# A helical minibinder at the surface of an AlpA family protein

The starting design is an 81-residue minibinder that lays two helices against an AlpA family phage regulatory protein from Nitrobacteraceae. All structures and binding effects described here come from computation, not measurement.

Target sequence: MHPKPSDALVRIQKIIGPNGLIPISRSAFYQGIRDGIYPKPIRLGKRTSVWRVSELLRVIEGGHGK

Starting design: SDLARELRQRRLRRTMLRAIRQLKKLLRSGEAEEDSEDVRELLAIAKVAIEVFRKRYGDGRASPEFERAFRELEELVKLFQ

The two are predicted to dock like this:
């Protein structure tokens, strides 16, 4: 089975910063994870965290007010 | 409510516009042909946004502005394949 676009994963570099999906600071993003606003990371190996794009887009649609 | 629906569309349209800008930059710089994680991730974001549009905002449910962004993004993604 080929992975579908809805299964796509991205690293933090595509999430935060002025050109990211959620253009906020790294510290604000991680605080949002602790607060339940943003999805928790998926660990890939020892040092790599990724997030599912579909989950991030749902958060964006909701204005982070979940 | 109609306002909540409008705001959701505005937020996703903005995400699409950012992706469009970044894909155009890659095309202008010649980096579109690179087999890099950065290009793959950006295309993945674009393709998921397109999928979301088709599932939730198709069949006349999108504002004209959102639909134009969707169509532009669709055309840009084709240039990377």

On binder helix 2, Glu41 pairs with target Arg11 and Lys14, while binder Ile45 and Val48 cover a hydrophobic patch that includes target Val10, Leu21, Val53 and Leu57. Helix 1 reaches a target loop around Asn19 and Pro23, and both helices meet target Glu61. Every mutation is in the binder, and each variant is compared with the baseline, the best design up to that point.

## The loop edges and the basic patch

What does p.Glu51Ala do on helix 2? It is predicted to diminish binding. Binder Glu51 rests against target Ser6 and hydrogen-bonds to its backbone, whereas alanine makes no lasting contact, probably because it is short and nonpolar. Binder Arg18 also loses touch with target Pro23. The starting design remains the baseline.

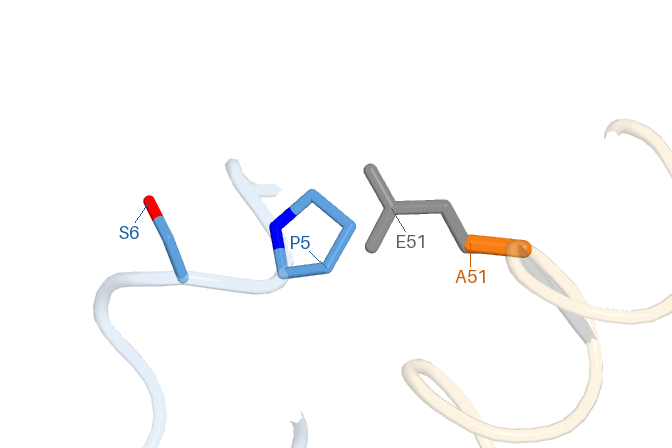
The p.Glu51Ala site beside target Pro5 and Ser6, with the old side chain gray, the new one orange and target residues blue. The close-ups each come from a single predicted structure, whose polar contacts are dashed; the description keeps to bonds found in a majority of the models.

How does p.Glu51Ser fare alongside p.Arg18Glu? This variant is expected to be a much weaker binder. In the baseline, binder Glu51 meets target Ser6, and binder Arg18 lies against target Pro23. Shortening one and reversing the other's charge leaves no reliably placed complex, and their separate effects are unknown.

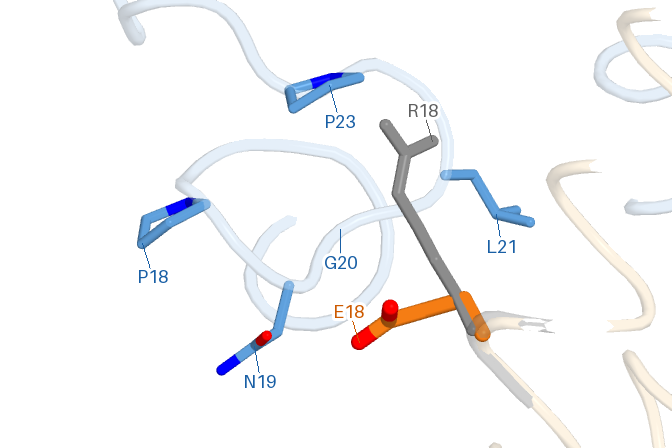
The p.Arg18Glu site, overlaid on the baseline pose, near target Asn19, Gly20 and Pro23.

What follows from p.Glu41Asn, a shorter, neutral side chain? Predicted binding diminishes sharply. Binder Glu41 touches target Val10, hydrogen-bonds to the backbone of target Arg11, and forms salt bridges with that arginine and Lys14. The variant's position is uncertain, but asparagine cannot form salt bridges, which suggests that charge, reach or both matter here.

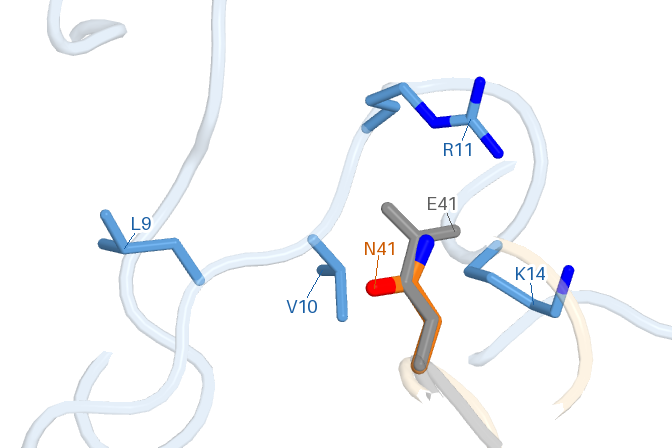
The p.Glu41Asn site, overlaid on the baseline pose, with target Val10, Arg11 and Lys14.

## The hydrophobic patch and the polar groups around it

What happens when p.Ala49Ile enlarges a side chain on helix 2? The mutation is predicted to boost binding greatly. Alanine only grazes target Leu57, while isoleucine sits against it, plausibly filling a gap and shielding hydrophobic surface from water. Binder Leu12 gives up its own contact with that leucine, and binder Gln22 now touches target Asn19 without its backbone hydrogen bond. This variant becomes the baseline.

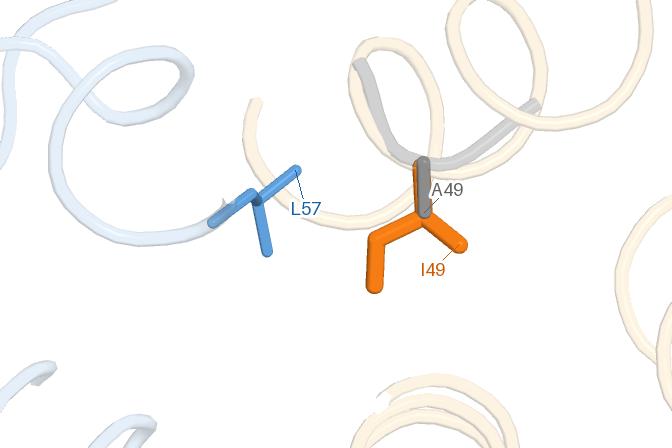
The p.Ala49Ile mutation next to target Leu57.

How does helix 1 respond to p.Arg11Glu? A far weaker binder is expected. Binder Arg11 lies along target Ile60 and Gly63 and hydrogen-bonds to the backbone of Glu61. The variant has no dependable pose, but a glutamate side chain cannot donate that bond and may be repelled by target Glu61.

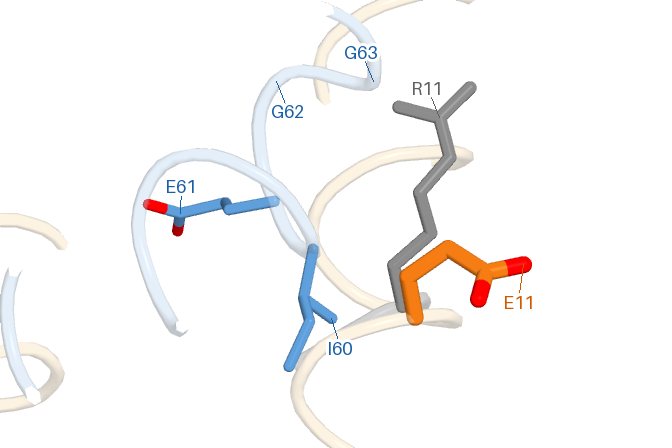
The p.Arg11Glu mutation beside target Ile60, Glu61, Gly62 and Gly63.

What comes of combining p.Arg18Gln with p.Ile45Thr? Together they are predicted to diminish binding severely. In the baseline, binder Arg18 touches target Pro23 and hydrogen-bonds to the backbone of Gly20, while binder Ile45 nestles among target Val10, Lys14, Leu21 and Val53. A smaller, polar threonine probably suits that site poorly, although the new complex is too uncertain to read and either mutation could be responsible.

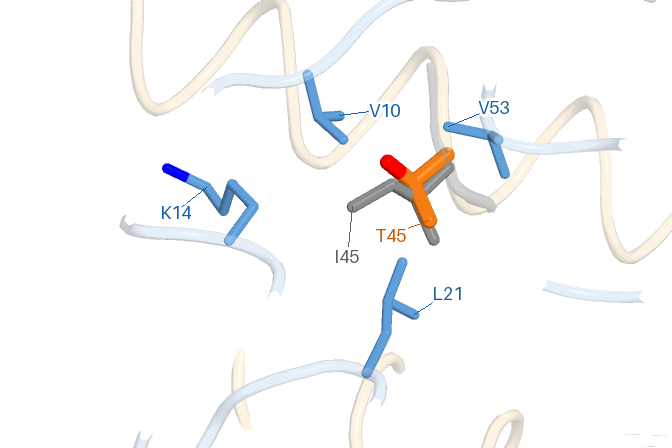
The p.Ile45Thr mutation among target Val10, Lys14, Leu21 and Val53.

What if p.Arg8Ala removes an arginine from helix 1 while p.Val52Arg adds one to helix 2? The result is expected to be a stronger binder. Binder position 8 touches target Glu61 with either side chain. Binder Val52 only skims target Leu57 and Glu61, but arginine lies against both and forms a salt bridge with the glutamate. That may outweigh its closeness to the positive target Arg58, though neither mutation is tested alone. Both are carried forward.

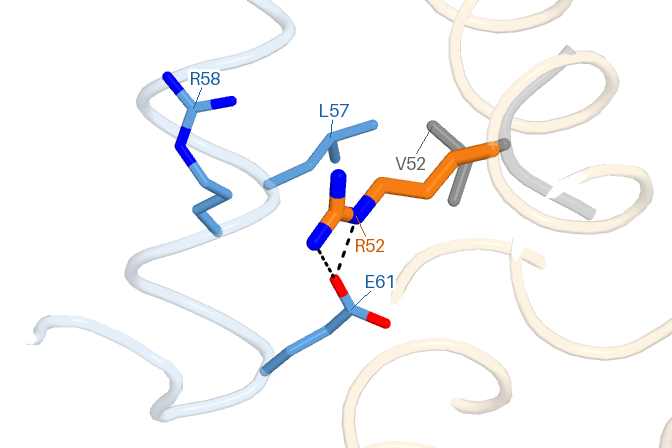
The p.Val52Arg mutation with target Leu57, Arg58 and Glu61.

Where do p.Glu41Lys and p.Tyr57Glu take the design? They are predicted to diminish binding greatly. Binder Glu41 normally pairs with target Arg11 and Lys14, and binder Tyr57 hydrogen-bonds to target Glu61. No clear arrangement emerges for the variant. In the baseline pose each new side chain would face its own kind of charge, so repulsion at either site is a reasonable inference.

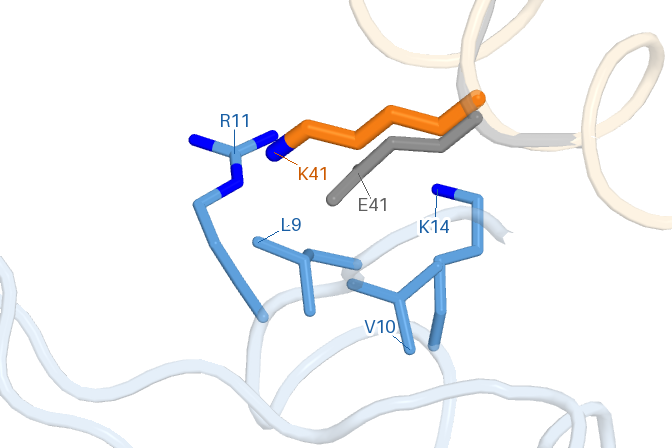
The p.Glu41Lys site, overlaid on the baseline pose, facing target Val10, Arg11 and Lys14.

And what of a positive charge at binder position 57, p.Tyr57Lys? This variant is expected to be a weaker binder. The tyrosine's hydrogen bond to target Glu61 disappears, and lysine finds no stable partner despite its complementary charge. Binder Arg11 also loses some contact with that glutamate. The rigid ring may position a hydrogen-bond donor better than a flexible chain does.

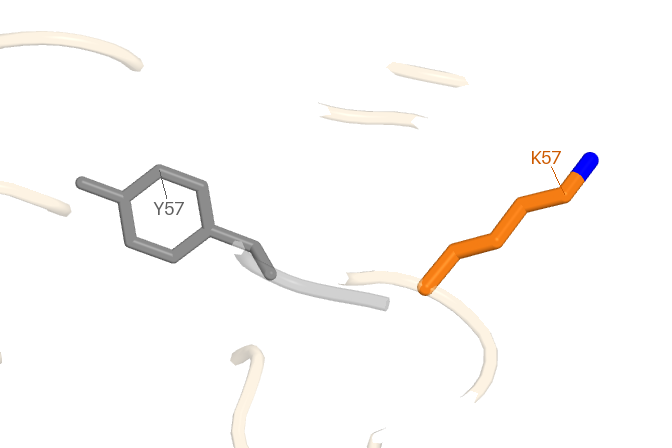
The p.Tyr57Lys site, with the old binder overlaid on the new pose and no target residue near enough to draw.

## Around target Asn19 and Lys14

What is the effect of two smaller polar residues, p.Gln22Asn and p.Asp38Ser? The pair is predicted to boost binding. On helix 1, Asn22 keeps the hydrogen bond to the backbone of target Asn19, with less packing. On helix 2, Ser38 replaces a salt bridge to target Lys14 with a hydrogen bond, and binder Leu42 comes to rest against that lysine. The new packing may help, but the contacts offer no clear explanation or division of credit. Both mutations join the baseline.

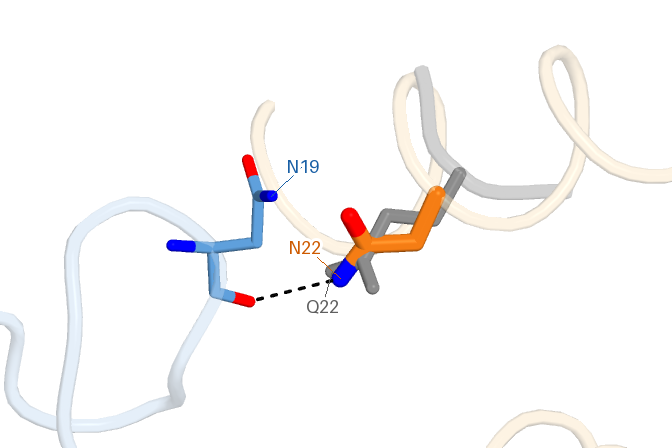
The p.Gln22Asn mutation beside target Asn19.

Does the charge reversal p.Arg21Glu matter on helix 1? Predicted binding is essentially unchanged. Binder Arg21 hydrogen-bonds to target Asn19 and the backbone of Pro18, while glutamate has no persistent contact. Those bonds apparently add little, perhaps because water competes for them. The baseline keeps its arginine.

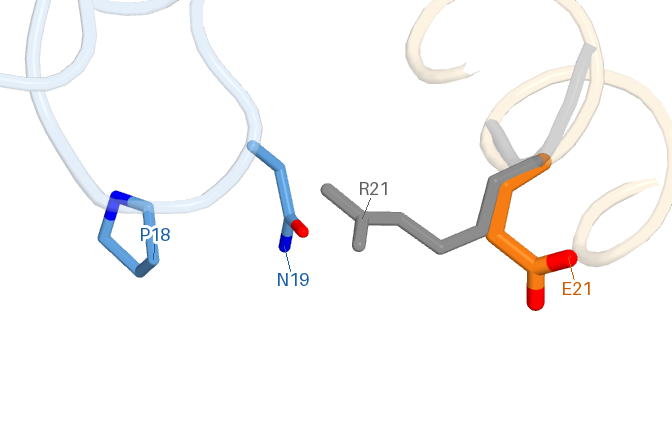
The p.Arg21Glu mutation near target Pro18 and Asn19.

One helical turn along, what does p.Lys25His do? The variant is expected to bind about as well as the baseline. Binder Lys25 merely brushes target Asn19, and histidine makes no sustained contact, which fits a position on the fringe of the interface. The mutation is not kept.

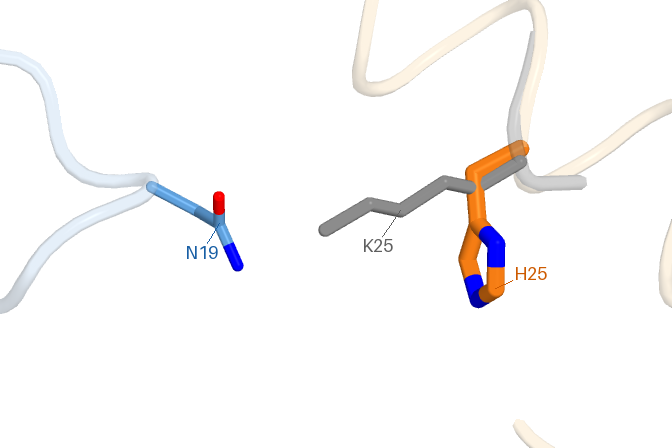
The p.Lys25His mutation near target Asn19.

## Across the two binding helices

How do p.Leu12Pro and p.Ser38Arg work together? The expectation is a much weaker binder. In the baseline, binder Leu12 touches target Glu61, and binder Ser38 hydrogen-bonds to target Lys14. Proline may disrupt helix 1, since it lacks a backbone amide hydrogen, and arginine may repel the target lysine. The variant cannot be placed reliably, so both explanations stay open.

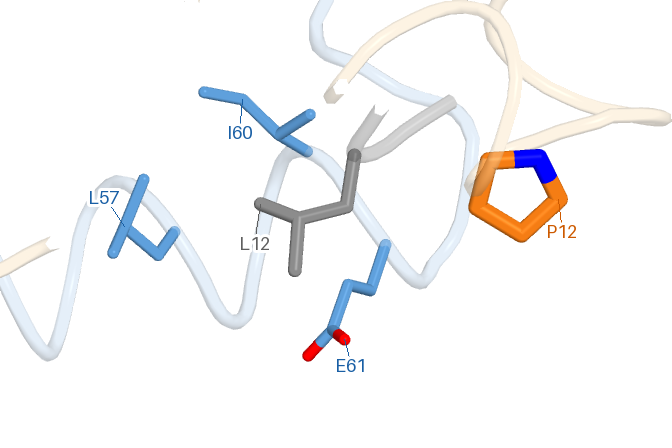
The p.Leu12Pro site, overlaid on the baseline pose, with target Leu57, Ile60 and Glu61.

What happens when p.Arg11Met and p.Glu41Leu exchange charges for hydrophobic groups? Binding is predicted to diminish steeply. Binder Arg11 contacts target Ile60, Glu61 and Gly63, while binder Glu41 engages target Val10, Arg11 and Lys14. Both also hydrogen-bond to the target backbone. The replacements offer bulk without polar groups and yield no trustworthy pose, suggesting that packing alone is insufficient at one or both sites.

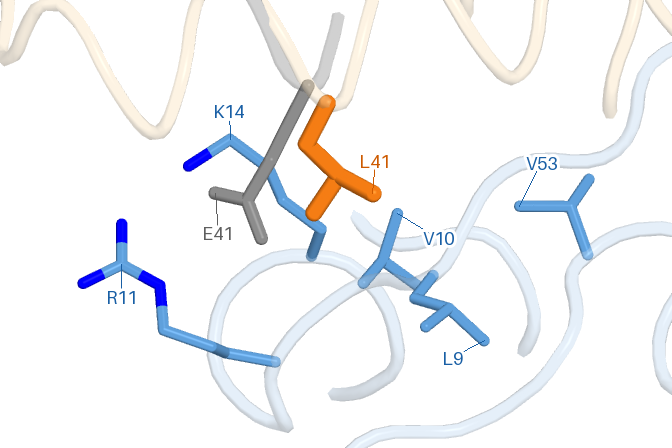
The p.Glu41Leu site, overlaid on the baseline pose, with target Val10, Arg11, Lys14 and Val53.

What about the hydrophobic swaps p.Leu12Met and p.Ile45Phe? This variant is expected to be a far weaker binder. Methionine preserves the contact with target Glu61. Phenylalanine keeps target Val10, Lys14 and Leu21 as neighbours and adds Val53 and Leu57. Binder Asp35 and Ser38 gain polar contacts with target Arg11, but binder Glu41 loses its salt bridge to target Lys14. The ring may crowd that pairing, although methionine could also contribute. Extra contacts need not mean a better fit.

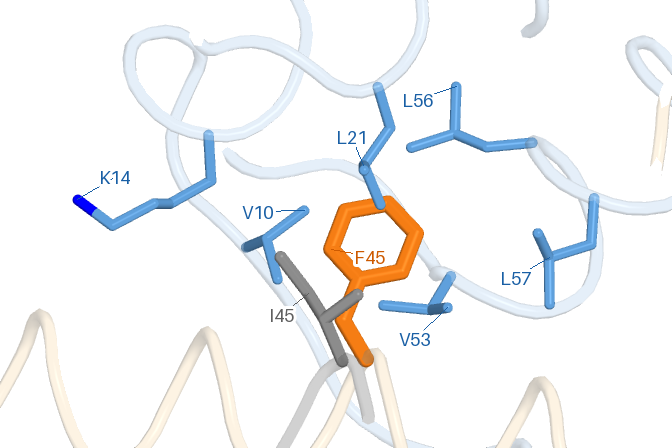
The p.Ile45Phe mutation among target Val10, Lys14, Leu21, Val53 and Leu57.

What results when p.Ala8Leu and p.Ala44Asn enlarge two binder alanines? They are predicted to diminish binding heavily. Binder Ala8 sits against target Glu61, and binder Ala44 only just reaches the target's own Ala8. The variant's placement is unresolved. Because earlier baselines accommodate a large arginine at binder position 8, crowding at position 44 is plausible, though unproven.

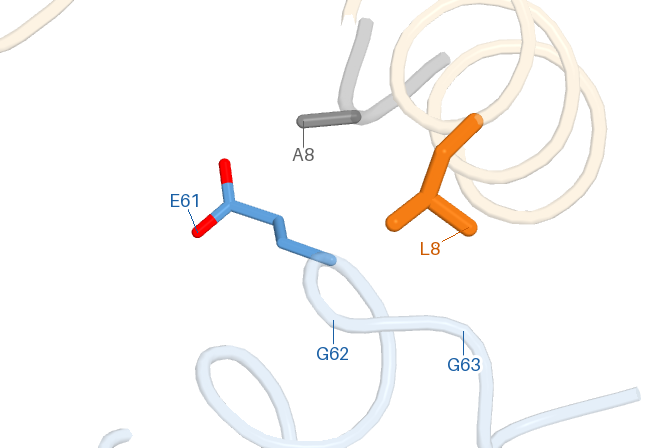
The p.Ala8Leu site, overlaid on the baseline pose, beside target Glu61, Gly62 and Gly63.

How does the reversion p.Ala8Arg fare with p.Arg21Asp? A much weaker binder is predicted. In the baseline, binder Ala8 touches target Glu61, and binder Arg21 bonds to target Pro18 and Asn19; the variant has no credible pose. These contacts do not explain the size of the drop, since the starting design carries Arg8 and glutamate at position 21 makes little difference. Aspartate's poor helix-forming tendency, or repulsion between binder Arg8 and Arg52, might contribute.

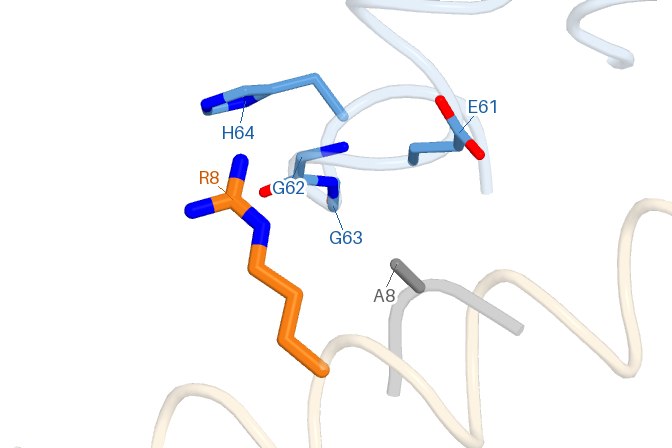
The p.Ala8Arg site, overlaid on the baseline pose, near target Glu61, Gly62, Gly63 and His64.

What do the aromatic substitutions p.Arg18Tyr and p.Glu41Tyr bring? The combination is predicted to diminish binding greatly. Binder Arg18 lies against target Asn19 and Pro23, and binder Glu41 pairs with target Arg11 and Lys14. The tyrosines' contacts cannot be assigned with confidence. Losing the glutamate is a likely cause, consistent with every other variant at position 41, but position 18 may also matter.

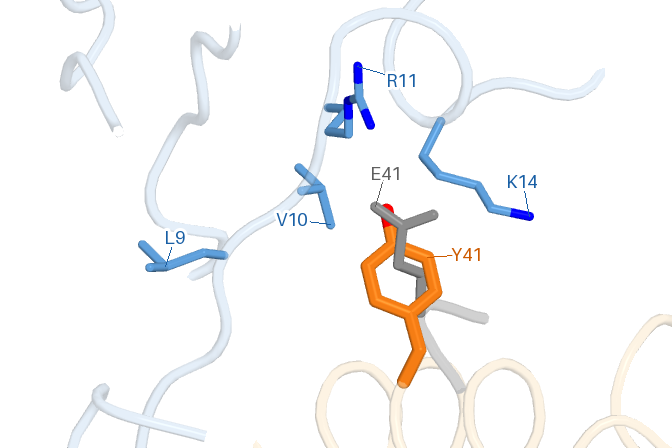
The p.Glu41Tyr mutation with target Leu9, Val10, Arg11 and Lys14.

## The whole interface

The best design overall carries p.Arg8Ala, p.Gln22Asn, p.Asp38Ser, p.Ala49Ile and p.Val52Arg. Its interface is modelled with confidence, and it is expected to be a much stronger binder than the starting design.

Final design: SDLARELAQRRLRRTMLRAIRNLKKLLRSGEAEEDSESVRELLAIAKVIIERFRKRYGDGRASPEFERAFRELEELVKLFQ

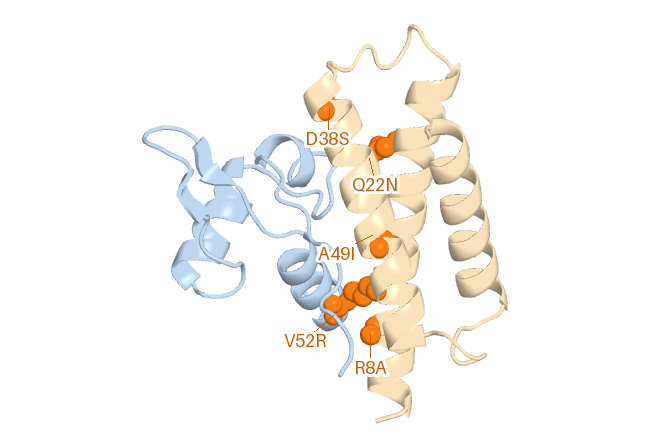
The final complex, with the target pale blue, the binder pale orange and side chains that differ from the start as orange spheres.

The predictions favor a fitted hydrophobic centre flanked by polar anchors. Binder Ile49 against target Leu57 is the one gain traced to a single mutation. Isoleucine also appears to suit binder position 45, although its alternatives come paired with other changes. On one flank, binder Glu41 supplies a negative charge for target Arg11 and Lys14. On the other, target Glu61 is met by donors and positive charges from binder Arg11, Arg52, Arg56 and Tyr57. Binder Ala8 with Arg52, and Asn22 with Ser38, are favored as pairs, and glutamate is preferred to alanine at position 51. Positions 21 and 25 allow some variation.

The predictions disfavor replacing binder Glu41, reversing the charge of binder Arg11, or exchanging Tyr57 for lysine. More tentatively, the paired variants argue against proline in helix 1, polar or aromatic residues at 45, arginine at 38, aspartate at 21 and added bulk at 44.